The target was the bacterial toxin HicA.

Target sequence: MGQFEKILLKILCGTKDKDIDFADLCKVLGHLDFKERISGSHHIFHKDGMDEIINIQPNGSKAKPYQVKQVRQIILKYKLGGGIDA

Starting nanobody, numbered sequentially along the chain like the target: QVQLQESGGGLVQAGGSLRLSCATSTHLSNFQVYAWFRQAPGKEREFVAVLLRILGLTDYANSVKNRFTISRDNAKNTVYLQMNSLKPEDTAVYYCAAGQDQGYFRQPGEYDNWGQGTQVTVSS

Here is the predicted structure of the unmutated complex.
């Protein structure tokens, strides 16, 4: 299992929101085809076909737990990452 | 509504293997997540394994990692749990579950549909 999949599982699990690196959260959004714009300390993510804009800032090296929750909710709402039945 | 039916449980010696099956009455694509839970006497139902529709991702409880494998057969509308290197502490009733929310997948309360369970007994 690749690093992206491990981070995605960690986000979806919902029990590790305090232990998500900010860089990893940004990597997951990039792999889900969000486009990133950086304004000061803000990393602003958007994706074609979505109204929501994800605006996140680091807390040291970590993502803020409530922002991890916001990202999880968007992934689940729009079923991002695709689902391919084997 | 939707039926989940576990089978394949039984009595096995420590170190042995079993494969559990969870047959569904509907197409597997109708749910976003499938999981196995287990419950030993006097204990709460605990997470064992999950299969997410997102990328076909799987996850496992630490106690079963590298010994158990969750899989599916879409043509048979069946989810499996291959259990290898079984230990007496694996003795429990094993439950199949299905749900529509792929988040918080280790929590039994996130699942809408459950099987009746199949007993697995591992003797020393």
């Amino acid at each position: 299992m690749g690093q992206f999949e491990k981070i995605l599982l960690k986000i979806l699990c919902g029990t590790k929101d305090k232990d998500i690196d900010f860089a990893d959260l940004c990597k997951v959004l990039g792999h889900l085809d969000f486009k990133e714009r950086i304004s000061g300390s803000h990393h602003i993510f958007h994706k074609d076909g979505m109204d929501e804009i994800i605006n996140i800032q680091p807390n040291g090296s970590k993502a803020k737990p409530y922002q991890v929750k916001q990202v999880r909710q968007i992934i689940l709402k729009y079923k991002l990452g695709g689902g391919i039945d084997a | 509504q939707v039926q989940l039916q576990e089978s394949g449980g039984g009595l096995v010696q420590a170190g042995g293997s079993l494969r559990l099956s969870c047959a569904t009455s509907t197409h597997l694509s109708n749910f976003q997540v499938y999981a196995w839970f287990r419950q030993a006497p006097g204990k709460e139902r605990e997470f064992v394994a999950v299969l997410l529709r997102i990328l076909g991702l799987t996850d496992y409880a630490n106690s079963v990692k590298n010994r158990f494998t969750i899989s599916r057969d879409n043509a048979k509308n069946t989810v499996y749990l291959q259990m290898n290197s079984l230990k007496p502490e694996d003795t429990a009733v094993y439950y199949c579950a299905a749900g529509q929310d792929q988040g918080y997948f280790r929590q039994p309360g996130e699942y809408d549909n459950w099987g009746q369970g199949t007993q697995v007994t591992v003797s020393s």

All structures and binding changes described here were computed predictions, and none was measured.

The first candidate carried I54A, in the binder's CDR2. The original isoleucine made only glancing contact with target L8, L12, I75 and the stretch from L80 to G83. Upon I54A, the complex with the target was predicted to form far less readily. The variant had no reliable bound position. Light as its contacts looked, isoleucine probably filled a hydrophobic space that alanine's methyl group could not.

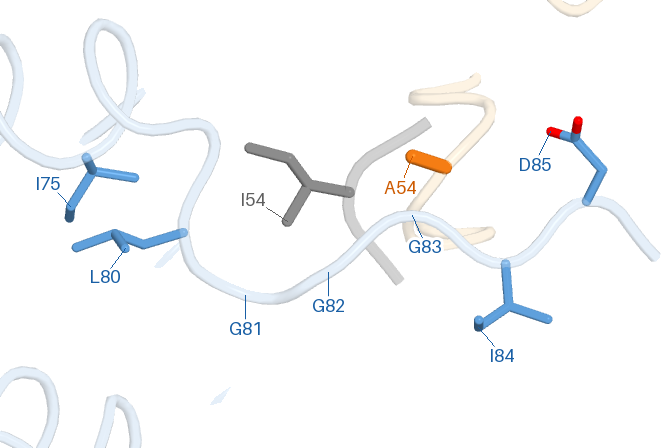
I54A overlaid on the parent's pose near target I75, L80 and G81, with the old side chain in gray, the new one in orange and target residues in blue. In every panel, a dashed line is a polar contact in that particular model; a bond that most other predictions lack is treated as absent in the text.

Next came E110R, a charge reversal in CDR3 at a glutamate that had no consistent contact with the target. E110R was predicted to make binding stronger, and the candidate became the parent sequence. The arginine made no lasting contact either, so the contacts did not explain the gain. An indirect effect on the loop's shape was one possibility.

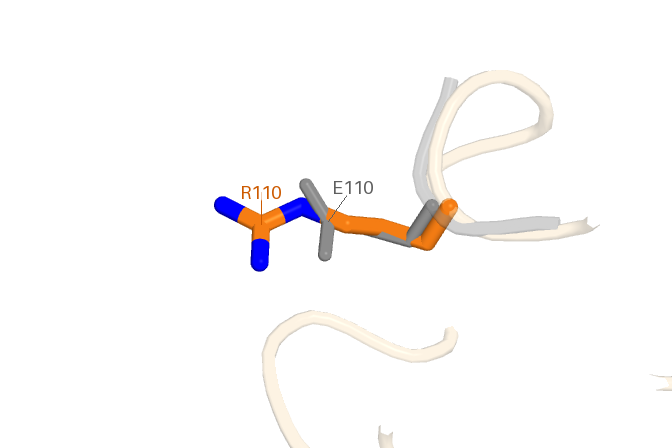
E110R, with no target residue close enough to be drawn.

L57I altered a CDR2 leucine that lay against E5, L8 and L9, on a helix near the target's N-terminus. On this prediction, L57I would make binding much weaker. The variant could not be placed on the target with confidence. Isoleucine is as large and as hydrophobic as leucine but branches closer to the backbone, which suggested that this site depended on shape.

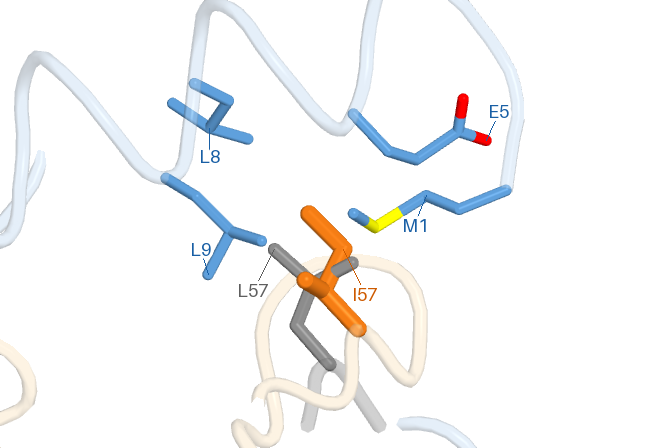
L57I beside target E5, L8 and L9.

G103R put a long, charged side chain on a CDR3 glycine that just grazed target L12 and L76. Upon this substitution, the modelled complex formed far less readily. No dependable binding arrangement emerged. There may have been no room for arginine beside those leucines, or the loop may have needed a backbone conformation that glycine adopts most easily.

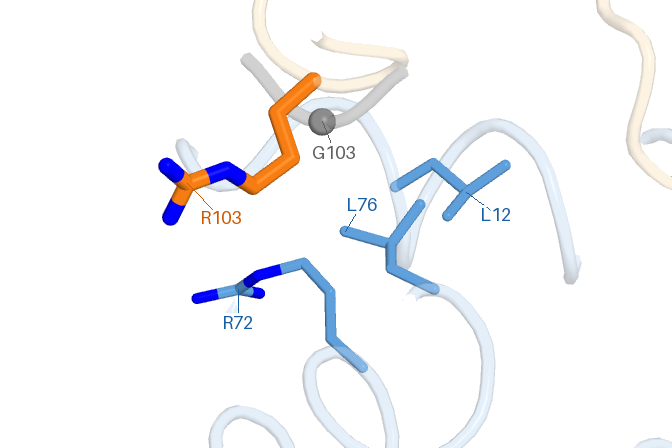
G103R near target L12, R72 and L76.

F105T replaced a CDR3 phenylalanine whose ring rested on target L9, L12 and C13. F105T made predicted binding much weaker. The variant's position on the target was left uncertain. A small, partly polar threonine presumably could not cover the nonpolar helix surface that the ring had buried.

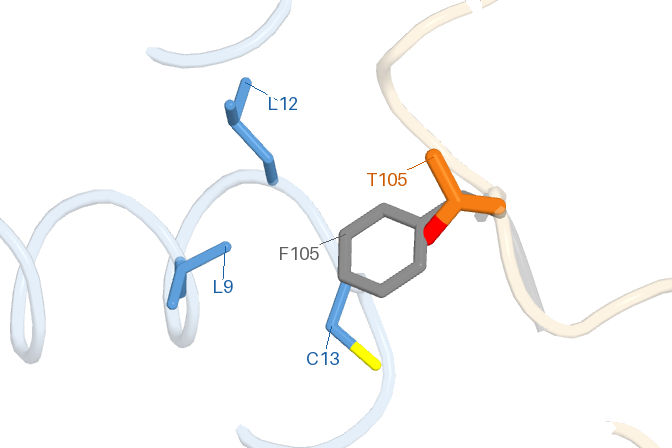
F105T overlaid on the parent's pose, with target L9, L12 and C13.

The next candidate carried L55F in CDR2. The leucine sat against target F4 and G81, and its backbone formed a hydrogen bond with the backbone of target G82. On this prediction, L55F would make binding stronger, so it joined E110R in the parent sequence.

The phenylalanine kept F4 and G81 and also reached target L8 and L32, while the backbone hydrogen bond shifted to G81. Nearby, binder I54 settled against target L12, and binder R53 lost a backbone hydrogen bond with target I84. The larger ring seemed to fill the hydrophobic site more completely, enough to outweigh that loss.

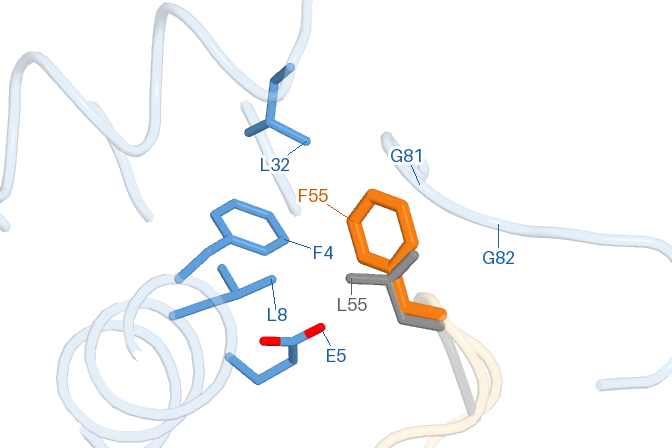
L55F among target F4, L8, L32, G81 and G82.

Y104E changed a CDR3 tyrosine that leaned on target G14 and R72, hydrogen-bonded to that arginine, and made a backbone-to-backbone hydrogen bond with target L12. Upon Y104E, the complex was predicted to form about as readily, and the parent sequence was kept. Glutamate retained only the backbone bond to L12, with no salt bridge to target R72 despite their opposite charges. The tyrosine's side-chain contacts therefore appeared dispensable.

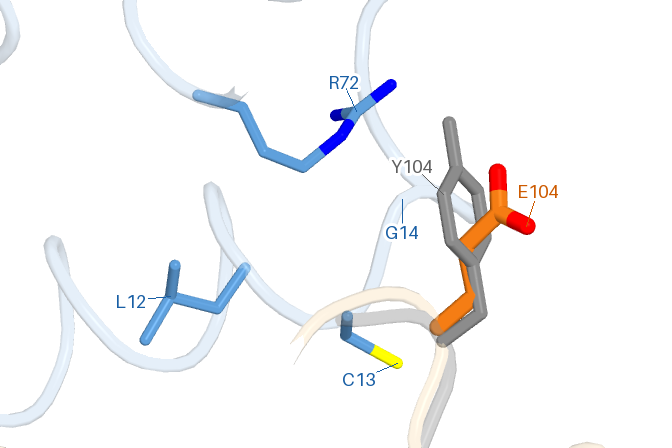
Y104E with target L12, C13, G14 and R72.

Y104H tried a smaller, polar ring in place of the same tyrosine, which had engaged target L12, G14 and R72. Y104H made the computed binding stronger and was carried into the parent sequence. Histidine preserved the backbone bond to L12 and the contact with G14, gave up target R72, and added a hydrogen bond to the backbone of target C13. That bond was a plausible source of the gain, since backbone groups at the end of a helix often lack partners and histidine can supply one.

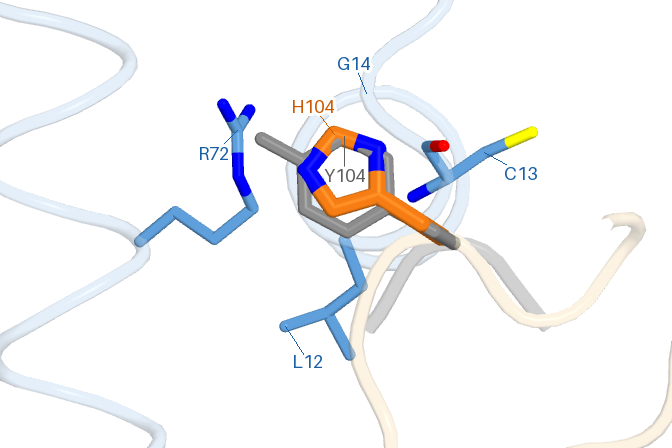
Y104H with target L12, C13, G14 and R72.

F55I returned to the CDR2 phenylalanine, which was nestled among target F4, L8, L32 and G81 and shared a backbone hydrogen bond with G81. On this prediction, F55I would make binding far weaker. The variant found no trustworthy docking position. Because leucine had been workable here, loss of the ring seemed an incomplete explanation. Isoleucine's branch at the beta carbon may have shortened its reach or disturbed the hydrogen-bonded backbone.

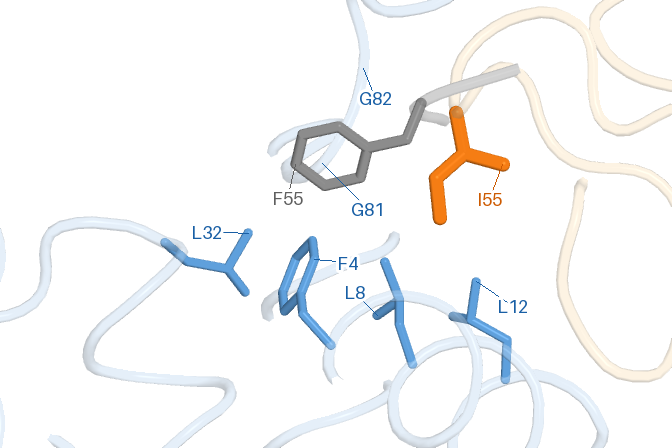
F55I among target F4, L8, L32 and G81.

F55T put threonine in place of that same ring, between target F4, L8, L32 and G81. Upon F55T, the complex was expected to form much less readily. Again the binding geometry was unresolved. Threonine is beta-branched like isoleucine, and also smaller and more polar, so it was probably ill suited to reaching into this hydrophobic site.

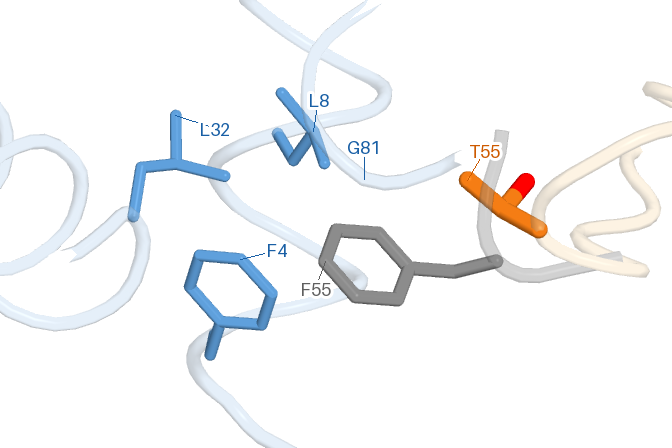
F55T overlaid on the parent's pose, with target F4, L8, L32 and G81.

R53F replaced a CDR2 arginine that only brushed D85 and A86 at the target's C-terminus. R53F was predicted to make binding weaker, and it was not kept. The new ring lay against target G82 and G83, but a glycine-rich tail offers little hydrophobic surface to bury. The arginine may also have provided a loose attraction to the acidic D85.

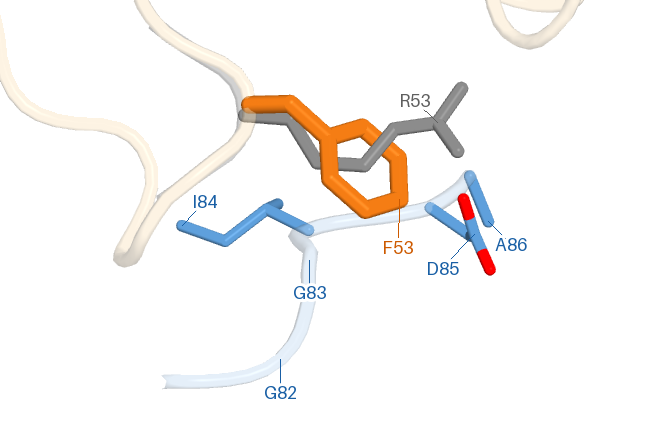
R53F beside the target's tail, from G82 to A86.

T58V exchanged a hydroxyl for a methyl group on a CDR2 threonine in faint contact with target M1 and L9. On this prediction, T58V would leave binding about the same, so the parent sequence kept its threonine. Valine skimmed the same residues just as lightly. The position was probably too peripheral for added hydrophobicity to matter.

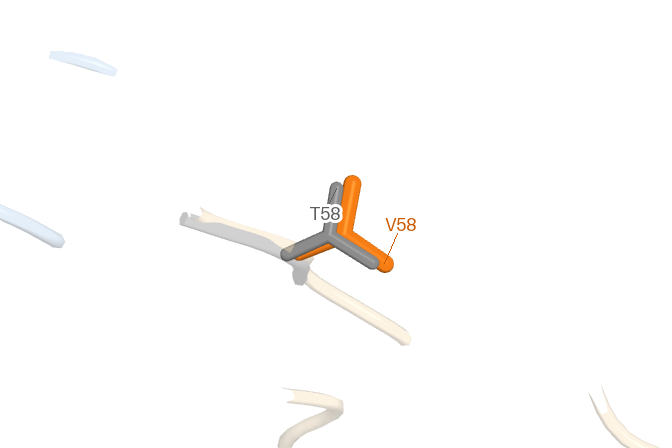
T58V, with no target residue near enough to be shown.

I54F enlarged the CDR2 isoleucine, which in the current parent sequence fitted against target L8, L12, L80 and G81. Upon I54F, the modelled complex formed far less readily. The ring kept L12 and G81 and reached target I75, L76 and K79, but lost L8 and L80. It seemed too bulky to sit where isoleucine had. Together with I54A, this pointed to a space suited to a medium-sized aliphatic side chain.

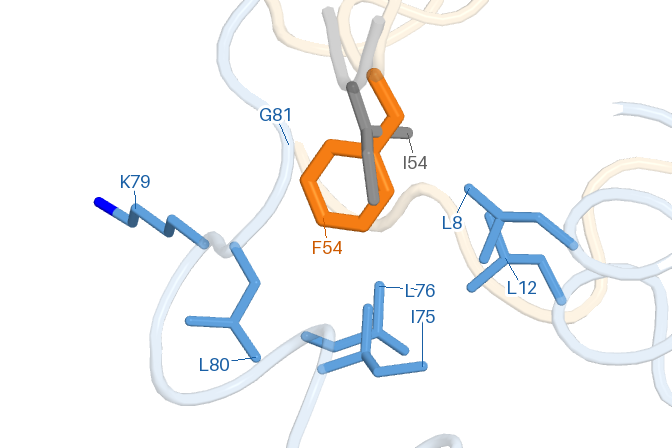
I54F among target L8, L12, I75, L76, K79, L80 and G81.

L57S introduced a small polar residue where the CDR2 leucine covered target E5, L8 and L9. L57S made predicted binding much weaker. No convincing bound arrangement was obtained. Serine would probably leave the target's leucines uncovered, and with L57I in mind, the site appeared to need both the nonpolar bulk and the shape of leucine.

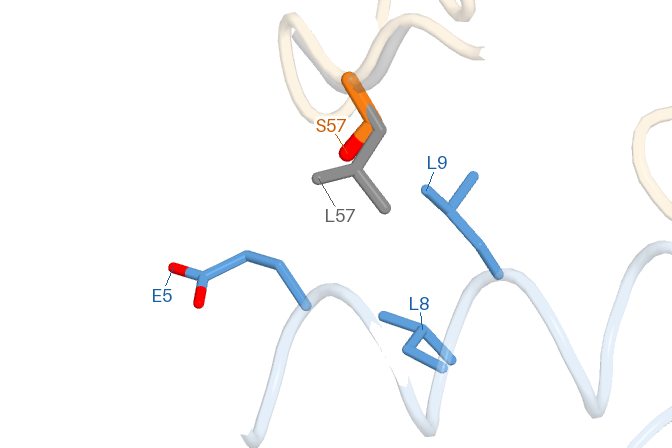
L57S overlaid on the parent's pose, with target E5, L8 and L9.

D59S shortened and neutralized a CDR2 aspartate that rested against target L9. On this prediction, D59S would make binding weaker, and the aspartate was retained. Serine still touched L9, so the contacts gave no clear reason for the decline. The aspartate may have helped to hold the binder's own loops in position.

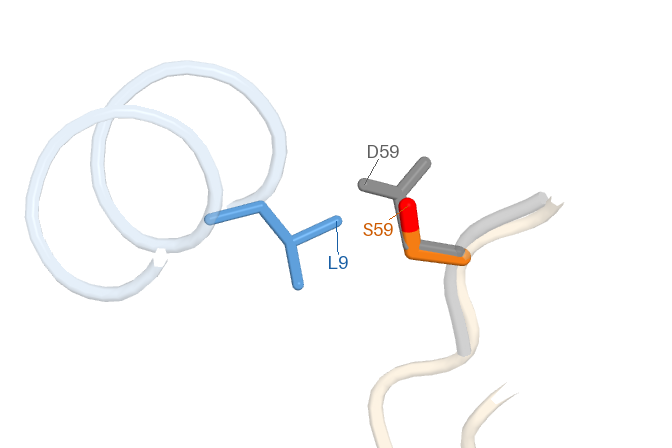
D59S next to target L9.

H104V replaced the CDR3 histidine, which touched target G14 and hydrogen-bonded to the backbones of target L12 and C13. Upon H104V, the complex was computed to form far less readily. Only the backbone bond to L12 survived, as valine's side chain cannot make hydrogen bonds. Glutamate had been left with that same bond yet had roughly matched tyrosine, so lost contacts might not have been the whole cause. A nonpolar, beta-branched residue may also have been a poor fit at the end of the target helix.

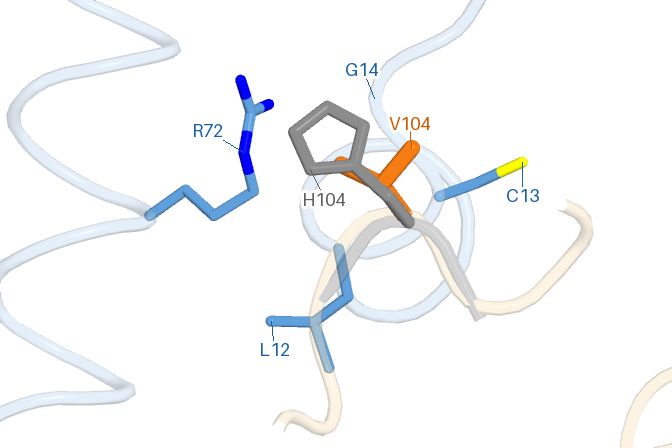
H104V with target L12, C13, G14 and R72.

F105P placed proline where the CDR3 phenylalanine spanned target L9, L12 and C13. F105P was expected to make binding far weaker. Proline touched only C13, and the neighboring binder R106 lost its own contact with that cysteine. The substitution thus left both target leucines without the ring, and proline's constrained backbone probably reshaped the loop as well.

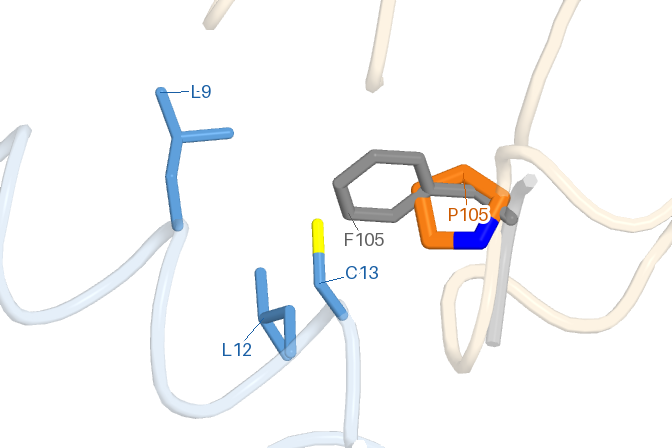
F105P with target L9, L12 and C13.

F105T was then tried in a parent sequence that now included L55F and Y104H, with the phenylalanine still lying across target L9, L12 and C13. On this prediction, F105T would make binding much weaker here too. As before, the variant could not be positioned reliably. The gains at binder positions 55 and 104 apparently could not compensate for the missing ring.

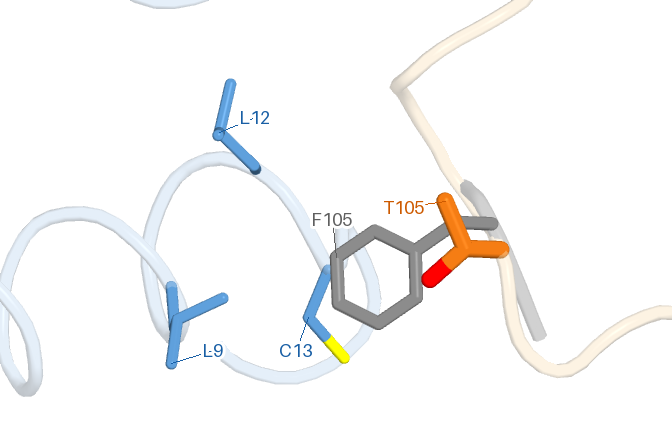
F105T in the updated parent sequence, with target L9, L12 and C13.

G103L added a hydrophobic side chain to the CDR3 glycine that lay at the fringe of target L12 and L76. Upon G103L, the complex was predicted to form far less readily. No well-defined bound position was found, although leucine matched these neighbors chemically. Since arginine had fared similarly, limited space or a need for glycine's backbone freedom was a likelier cause than charge.

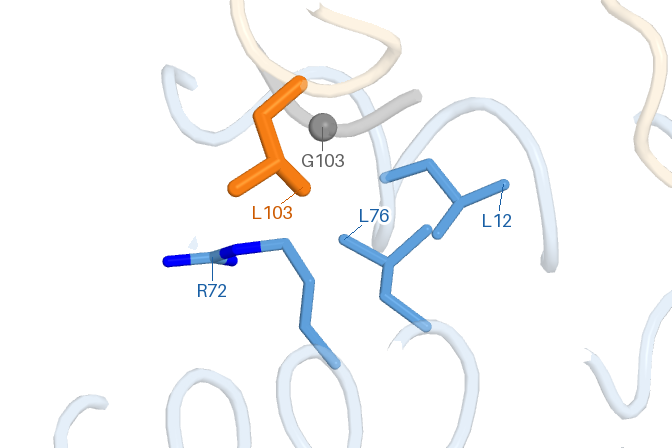
G103L near target L12, R72 and L76.

The best design overall combined E110R, L55F and Y104H. It was predicted to bind far better than the starting nanobody, and its interface was modelled with confidence.

Final sequence: QVQLQESGGGLVQAGGSLRLSCATSTHLSNFQVYAWFRQAPGKEREFVAVLLRIFGLTDYANSVKNRFTISRDNAKNTVYLQMNSLKPEDTAVYYCAAGQDQGHFRQPGRYDNWGQGTQVTVSS

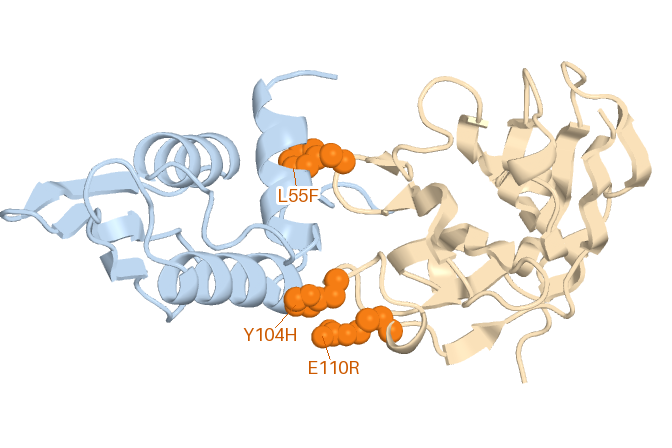
The whole final complex, with the target in pale blue, the binder in pale orange and the side chains that differ from the start as orange spheres.

The predictions favored a binder that closely covered the hydrophobic surface formed by target F4, L8, L9, L12 and C13, along with L32 and L80. In CDR2, this meant a medium-sized isoleucine at 54, a phenylalanine at 55 reaching target F4, L8 and L32, and a leucine at 57 against the N-terminal helix. In CDR3, it meant glycine at 103, a broad phenylalanine ring at 105, and histidine at 104 to hydrogen-bond with the target backbone at C13. Backbone hydrogen bonds from binder 55 to target G81 and from binder 104 to target L12 accompanied this packing, and the binder's framework R72 bonded to the backbone of target A86. Around the edges, binder R53, D59 and R110 were preferred over the alternatives tried, for reasons the contacts left unclear, while position 58 accepted threonine or valine.

The predictions disfavored shrinking the hydrophobic side chains at binder 54, 55, 57 and 105, and placing beta-branched residues at 55, 57, 104 or 105. They also argued against an aromatic ring at 53 or 54, a bulky side chain at 103, and proline at 105. Added hydrophobic bulk was favored only where the target appeared to have both room and a nonpolar surface to receive it.